Mutating a nanobody against a Methanoculleus DNA methyltransferase

The target was the site-specific DNA-methyltransferase (adenine-specific) from Methanoculleus chikugoensis, possibly just one domain of it.

Target sequence: MVNIPIPLEWTNTQDRMVELVGSMLKLHKDLHSAKTDHEKSLIQRRIDATDKRIDQLVYRLYGLTDKEIGIVEGGTK

Starting nanobody, numbered sequentially along the chain: QVQLQESGGGLVQAGGSLRLSCKASGITFRFNPTTWYRQAPGKERELVALILTRGRTVTVDSVKGRFTISRDNVQNTVYLEMNNLKPEDTAVYYCNALDLLLFREYWGQGTQVTVSS

Predicted starting complex, target first:
């Protein structure tokens, strides 16, 4: 398992992470403002997808192997 | 100001259970990964469990099946449920949050867990 200091090679990943987290914040604001169940459902799907992308970058920050990521994401184990 | 406050530690007999809490202000656990670390006397601080933004969790092998990390997004609180405690689990337990926008870690002051045989 990994110990966390933030590695220097994170600069490109950092830019992607900031974009995704910013998108997540906007999506949650939009969800709060949505008026219909249909709109809320569409926004929630985008939240779920963005969450998954954030987690993929976080797995790499923590140094998880592809096998470990598969276990965490799979739900079958 | 970011503040993390752990609570719920104490003295417990081997085989017992404890639930640690970490309440945050100034940082939102929903959007930032959170970890529990522990440090036993004379040892290096070690990662115990991680909860991700979606709520997926990772636990280290030494506590797998015994410890569970979870999160309450309404209370902005992360928990560590510890079952079947062993004397080797004795340590100060620390909550850590990683702010993904600032790439900055924040630490609580820790809570002592002591497991007697």
């Amino acid at each position: 398992m990994v110990n966390i200091p933030i590695p220097l090679e994170w600069t490109n990943t950092q830019d992607r992470m900031v974009e995704l987290v910013g998108s997540m914040l906007k999506l949650h604001k939009d969800l709060h403002s949505a008026k219909t169940d249909h709109e809320k459902s569409l926004i929630q799907r985008r939240i779920d997808a963005t969450d998954k992308r954030i987690d993929q970058l976080v797995y790499r920050l923590y140094g998880l192997t592809d096998k470990e990521i598969g276990i965490v994401e799979g739900g079958t184990k | 100001q970011v503040q993390l406050q752990e609570s719920g530690g104490g003295l417990v007999q081997a085989g017992g259970s404890l639930r640690l809490s970490c309440k945050a202000s100034g940082i939102t656990f929903r959007f930032n990964p959170t970890t529990w670390y522990r440090q036993a006397p004379g040892k290096e601080r070690e990662l115990v469990a991680l909860i991700l933004t979606r709520g997926r969790t990772v636990t280290v092998d030494s506590v797998k099946g015994r410890f569970t990390i979870s999160r309450d997004n309404v209370q902005n609180t992360v928990y560590l449920e510890m079952n079947n405690l062993k004397p080797e689990d004795t340590a100060v337990y620390y909550c850590n949050a990683l702010d993904l926008l600032l790439f900055r870690e924040y630490w609580g002051q820790g809570t002592q867990v002591t497991v007697s045989s």

All structures and binding outcomes here were computed, and none was checked by experiment.

1. The first trial mutated Leu52 to Ser and Thr53 to Arg in the nanobody's CDR2. Leu52 had rested on the target's Asp55, Val58 and Tyr59, while Thr53 had hydrogen-bonded to its Asp51 and Asp55 and touched Ile54. The modelled interface improved greatly, and this design became the parent. Ser52 hydrogen-bonded to Asp55 and Arg53 formed a salt bridge with Asp51, plausibly suiting this acidic helix face. The whole pose also shifted, bringing binder Tyr37 onto target Tyr62 while binder Arg30 lost its bridge to Asp51, so the gain may not have been purely local.

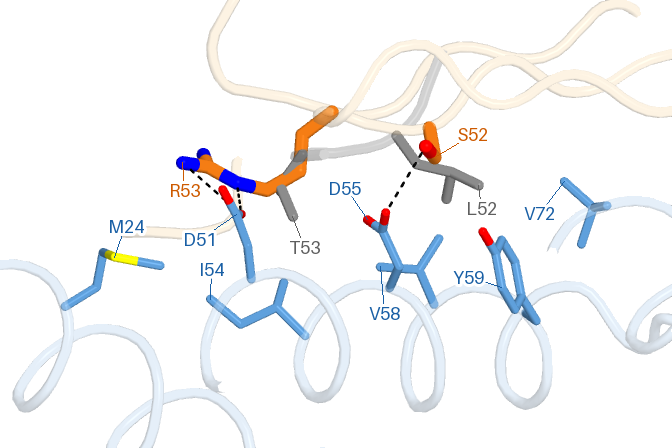
Leu52 to Ser and Thr53 to Arg near target Asp51, Asp55 and Tyr59, with old side chains gray, new ones orange and target residues blue. The close-ups each come from a single predicted structure, whose polar contacts are dashed; a bond that most other predictions lack is treated as absent in the text.

2. Next came Val58 to Leu in CDR2 and Glu105 to Met in CDR3. The valine had contacted target Leu64, Glu68 and Val72, and the glutamate had only grazed target Tyr62. The pair was predicted to be beneficial and was carried forward as the new parent. Leu58 additionally reached target Ile71, Met105 lay against target Trp10 and Tyr62, and binder Trp107 picked up target Ile4. Either mutation could have helped by burying more nonpolar surface.

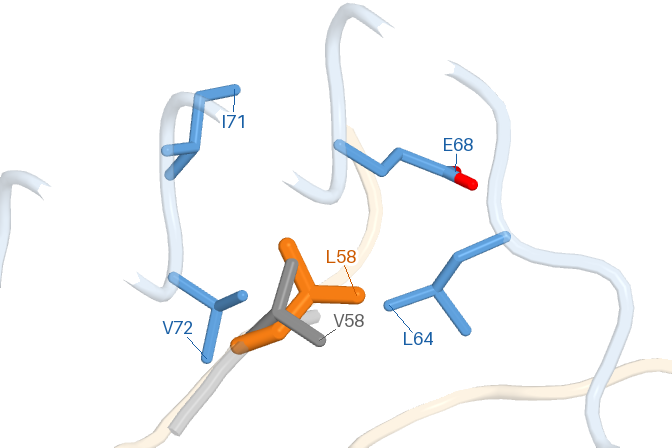
Val58 to Leu among target Leu64, Glu68, Ile71 and Val72.

3. Pro33 to Ile in CDR1 was combined with Arg54 to Tyr in CDR2. The proline had sat on target Val58, and the arginine had run along target Asp51 and Lys52, with salt bridges to Asp55 and Glu73. The predicted effect was strongly negative. Ile33 added target Tyr59, but Tyr54 offered only a hydrogen bond to Asp51, and binder Ser52 lost its bond to Asp55. Removing a charge that served two carboxylates was a likely cost.

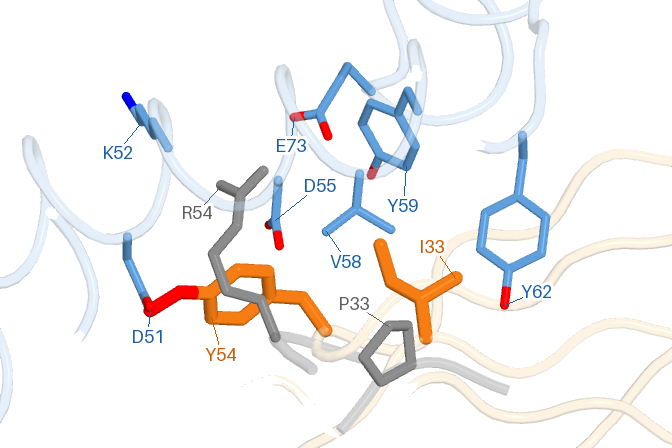
Pro33 to Ile and Arg54 to Tyr, with target Asp51, Asp55, Val58 and Glu73.

4. This trial paired Leu58 to Val with Phe103 to Ile in CDR3. Leu58 had covered target Leu64, Glu68, Ile71 and Val72, and Phe103 had nestled among target Trp10, Thr13, Gln14, Met17 and Leu61. The modelled interface deteriorated. Val58 kept the same partners, whereas Ile103 gained Val18 but lost Thr13 and Leu61, and binder Met105 came off Trp10. A branched side chain may have filled the site less well than a ring.

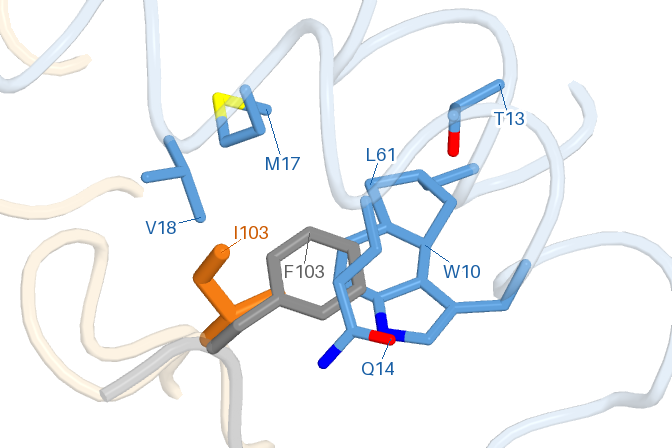
Phe103 to Ile beside target Trp10, Gln14, Met17 and Val18.

5. Leu58 to Val was tried again, now with Phe103 to Leu, changing the residues on the target's Leu64 patch and in its Trp10 site. The result was expected to be a weaker binder than the parent. Val58 missed Leu64, and Leu103 held only target Gln14 and Met17. Both smaller side chains gave up packing, so the blame could not be divided.

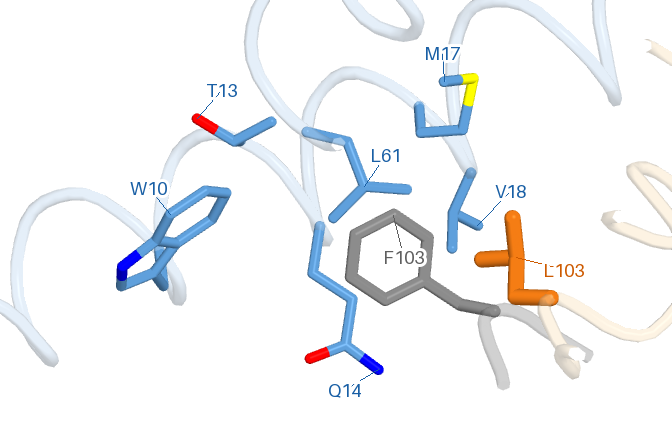
Phe103 to Leu near target Trp10, Gln14 and Met17.

6. The mutations were Pro33 to Val and Met105 to Ala. Pro33 had touched target Val58, and Met105 had spanned target Trp10 and Tyr62. Together they were predicted to destabilize the complex substantially. Val33 added Tyr62, but Ala105 left both aromatics and merely brushed target Ile4. Lost methionine packing was one plausible cause, and a change in CDR1 shape without its rigid proline was another.

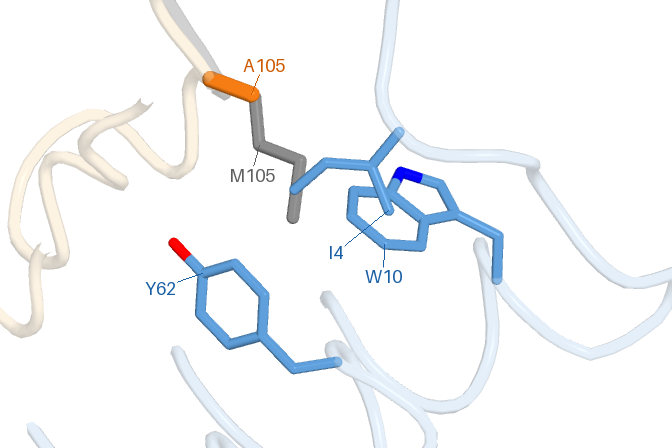
Met105 to Ala, with target Ile4, Trp10 and Tyr62.

7. Arg53 to Lys went in with Arg54 to Tyr. The first arginine had formed a salt bridge with target Asp51, and the second with target Asp55 and Glu73. This was predicted to be highly deleterious. Lys53 bridged both aspartates, yet Tyr54 contacted only Asp51, and the hydrogen bonds from binder Ser52 and Arg56 disappeared. The resemblance to trial 3 suggested that Arg54 helped organize this polar network.

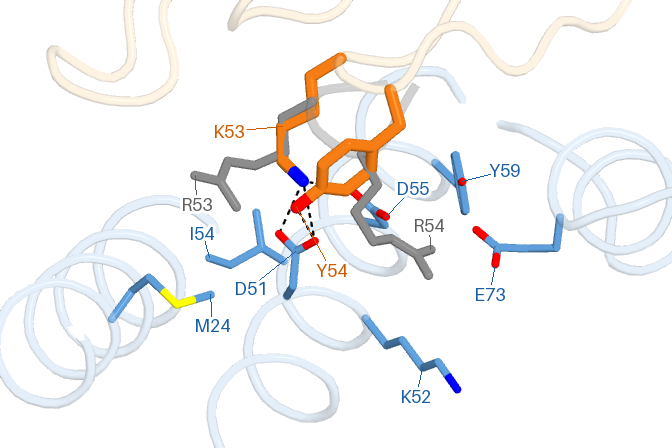
Arg53 to Lys and Arg54 to Tyr near target Asp51, Asp55 and Glu73.

8. Two CDR2 leucines were mutated, Leu50 to Phe and Leu58 to Phe. Leu50 had lain against target Tyr59 and Tyr62, and Leu58 against the patch from Leu64 to Val72. The modelled interface deteriorated sharply. Phe50 gained target Val58, but Phe58 lost Leu64 and binder Ser52 no longer hydrogen-bonded to target Asp55. The rings may have been too bulky to let CDR2 seat properly.

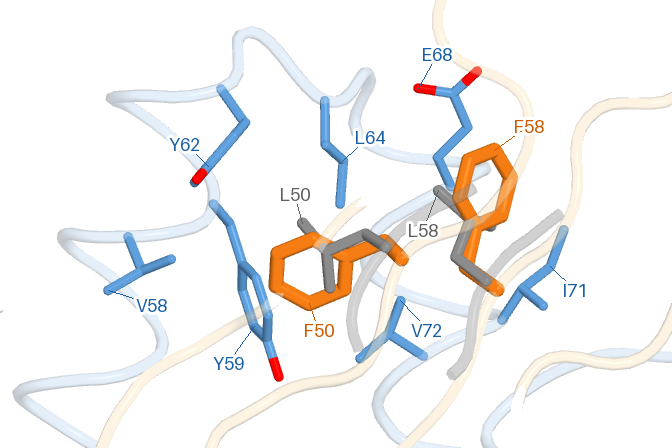
Leu50 to Phe and Leu58 to Phe, with target Tyr59, Tyr62, Leu64 and Val72.

9. Thr35 to Ile in CDR1 accompanied Ala97 to Val in CDR3. The threonine had packed against target Tyr62, which the alanine scarcely reached. The pair was predicted to be neutral, and the parent was retained. Both replacements met Tyr62 much as before, while binder Leu50 lost it, so the extra nonpolar bulk apparently bought little.

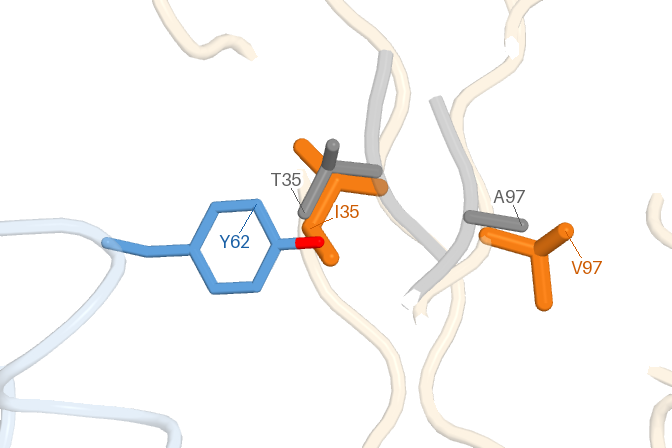
Thr35 to Ile and Ala97 to Val around target Tyr62.

10. Leu50 to Phe returned alongside Leu102 to Ile in CDR3. Leu50 had contacted target Tyr59 and Tyr62, whereas Leu102 had no consistent partner. The predicted effect was negative. Phe50 added target Val58 and Val72, but the bond from binder Ser52 to target Asp55 vanished again, and binder Arg54 lost some packing. Since Ile102 also stayed clear of the target, crowding by Phe50 was the likelier cause.

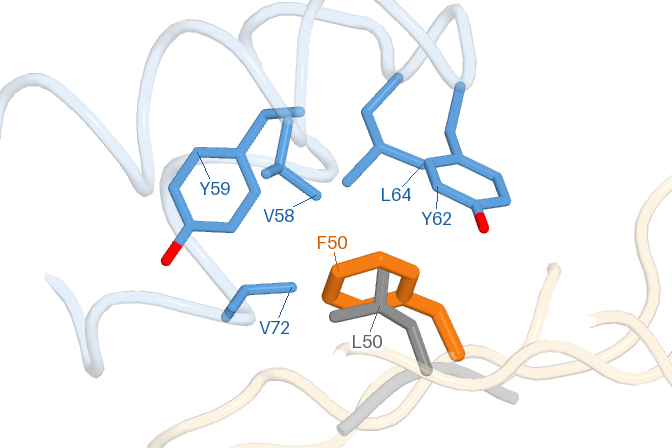
Leu50 to Phe among target Val58, Tyr59, Tyr62 and Val72.

11. Leu50 to Ile was paired with Arg56 to Tyr, both in CDR2. Leu50 had touched target Tyr59 and Tyr62, and Arg56 had lain on target Val72 and Glu73, binding the latter's carboxylate and backbone. The modelled interface was about as good as the parent's, which stayed. Ile50 kept only Tyr62, while Tyr56 lay across target Val72, Glu73 and Lys77. That packing may have offset the lost salt bridge.

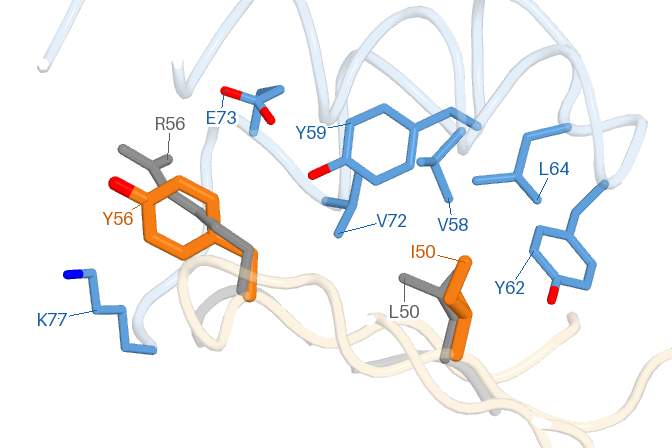
Leu50 to Ile and Arg56 to Tyr, with target Tyr62, Val72, Glu73 and Lys77.

12. Leu50 to Thr and Phe103 to Ser changed the residue against target Tyr59 and Tyr62 and the one between target Trp10, Met17 and Leu61. This design was expected to be a much weaker binder. Thr50 hardly reached Tyr62, and binder Tyr37, Asn96 and Leu98 lost their packing on it. Ser103 hydrogen-bonded to Trp10 but left Met17 and Leu61. New polar contacts apparently could not repay the lost burial.

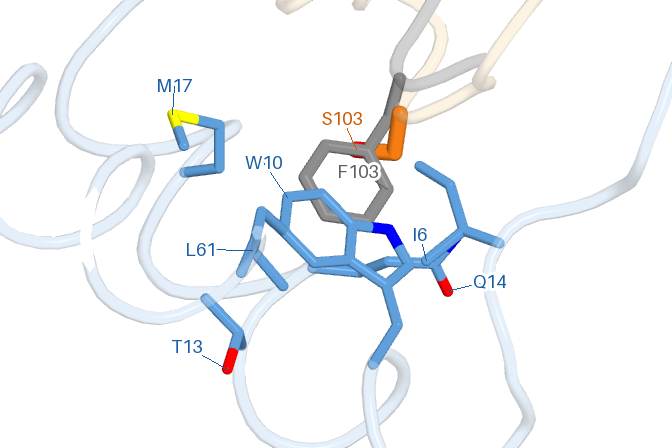
Phe103 to Ser, with target Trp10, Gln14, Met17 and Leu61.

13. Within CDR3, Leu100 to Phe was combined with Phe103 to Ser. Leu100 had touched target Met17 and Ile54, next to the Trp10 site occupied by Phe103. The pair was predicted to destabilize the complex severely. Phe100 added target Val21, but Ser103 retained only Trp10 and Gln14. A ring at position 100 apparently could not stand in for the one at 103, and may have had its own cost.

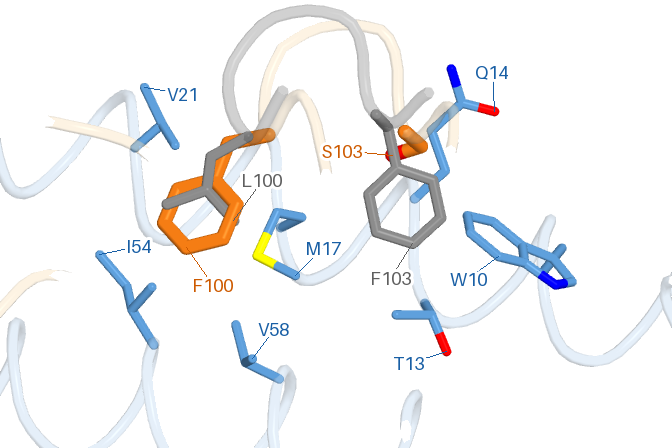
Leu100 to Phe and Phe103 to Ser near target Trp10, Met17, Val21 and Ile54.

14. Asn96 to Gln and Phe103 to Trp were both CDR3 mutations. Asn96 had hydrogen-bonded to target Tyr62, and Phe103 had contacted target Trp10, Thr13, Gln14, Met17 and Leu61. The predicted effect was negligible, leaving the parent in place. Gln96 preserved the hydrogen bond and Trp103 kept all of the phenylalanine's partners, suggesting that the site accepted either ring.

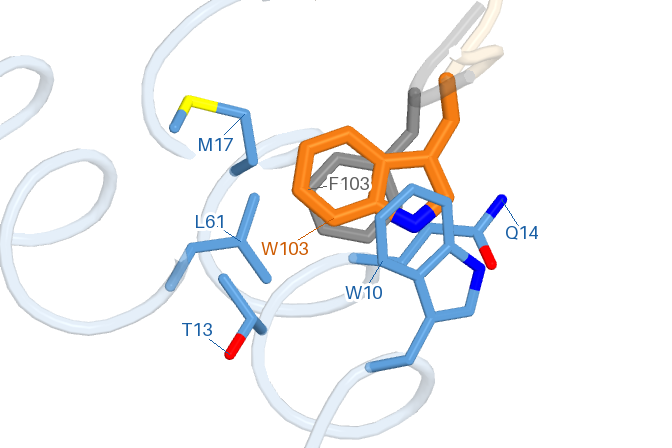
Phe103 to Trp among target Trp10, Thr13, Gln14, Met17 and Leu61.

15. Ser52 to Arg was tested with Phe103 to Leu. The serine had hydrogen-bonded to target Asp55, and the phenylalanine had reached from target Trp10 to Leu61. The modelled interface deteriorated markedly. Arg52 formed salt bridges with target Asp55 and Glu73, but binder Leu50 and Arg54 lost packing, and Leu103 missed target Thr13 and Leu61. The long side chain may have crowded its neighbors, compounding the loss of the ring.

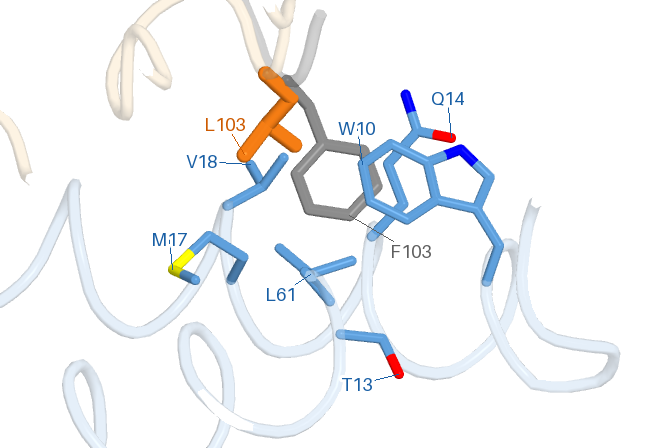
Phe103 to Leu, with target Trp10, Thr13, Met17 and Leu61.

16. Leu58 to Val was joined by Phe103 to Asp, again altering the residues facing target Leu64 and the target's Trp10 site. The combination was predicted to be deleterious. Val58 lost Leu64, while Asp103 hydrogen-bonded to target Gln14 but left Met17 and Leu61. Reduced nonpolar packing probably mattered, though the contacts did not explain why a charge here fared no worse than isoleucine or leucine.

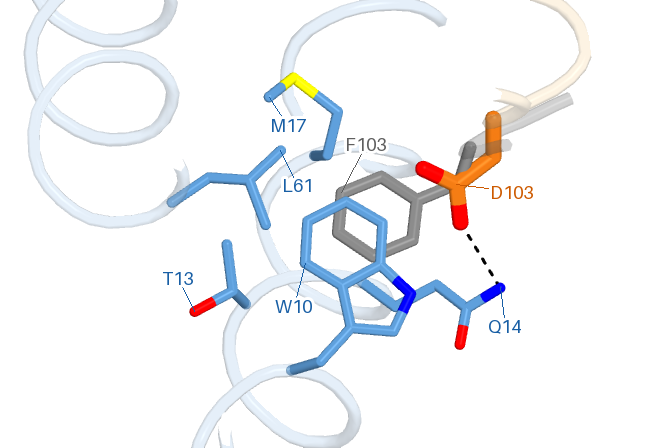
Phe103 to Asp beside target Trp10, Gln14 and Met17.

The best design overall came from trial 2 and carried Leu52 to Ser, Thr53 to Arg, Val58 to Leu and Glu105 to Met. It was expected to be a much stronger binder than the start, although its modelled interface was only moderately confident.

Final sequence: QVQLQESGGGLVQAGGSLRLSCKASGITFRFNPTTWYRQAPGKERELVALISRRGRTLTVDSVKGRFTISRDNVQNTVYLEMNNLKPEDTAVYYCNALDLLLFRMYWGQGTQVTVSS

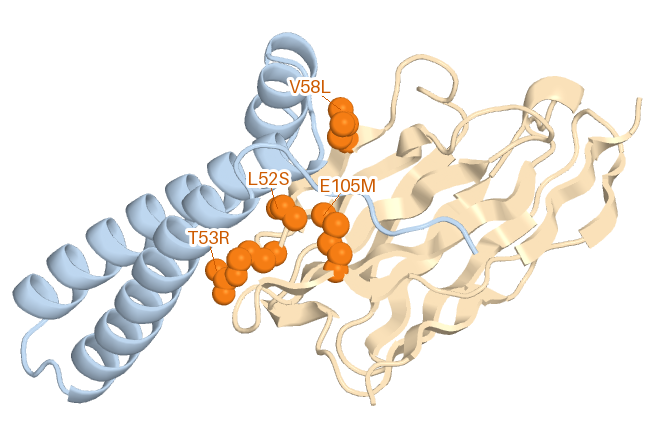
The final complex, with the target pale blue, the binder pale orange and side chains differing from the start as orange spheres.

Because mutations always came in pairs, the preferences at single positions are inferences. Against the target's acidic Asp51, Asp55 and Glu73, the predictions favor a small hydrogen-bonding serine at binder position 52 and arginines at 53 and 54. Binder position 56 appears to accept arginine or tyrosine.

Elsewhere they favor well-fitted nonpolar side chains on the binder: Phe or Trp at 103 between target Trp10, Met17 and Leu61, Met at 105 across target Trp10 and Tyr62, Leu or Ile at 50 against Tyr62, and Leu at 58 on the target's Leu64, Ile71 and Val72. Binder Thr35, Tyr37, Asn96 and Leu98 complete the cluster around Tyr62.

The predictions argue against nonaromatic residues at binder position 103, Tyr at 54, Phe or Thr at 50, and, less certainly, Arg at 52, Ala at 105, Val or Phe at 58 and replacing Pro33. Extra contacts from a larger side chain were no sure gain in these models, especially when the hydrogen bond from binder Ser52 to target Asp55 was lost.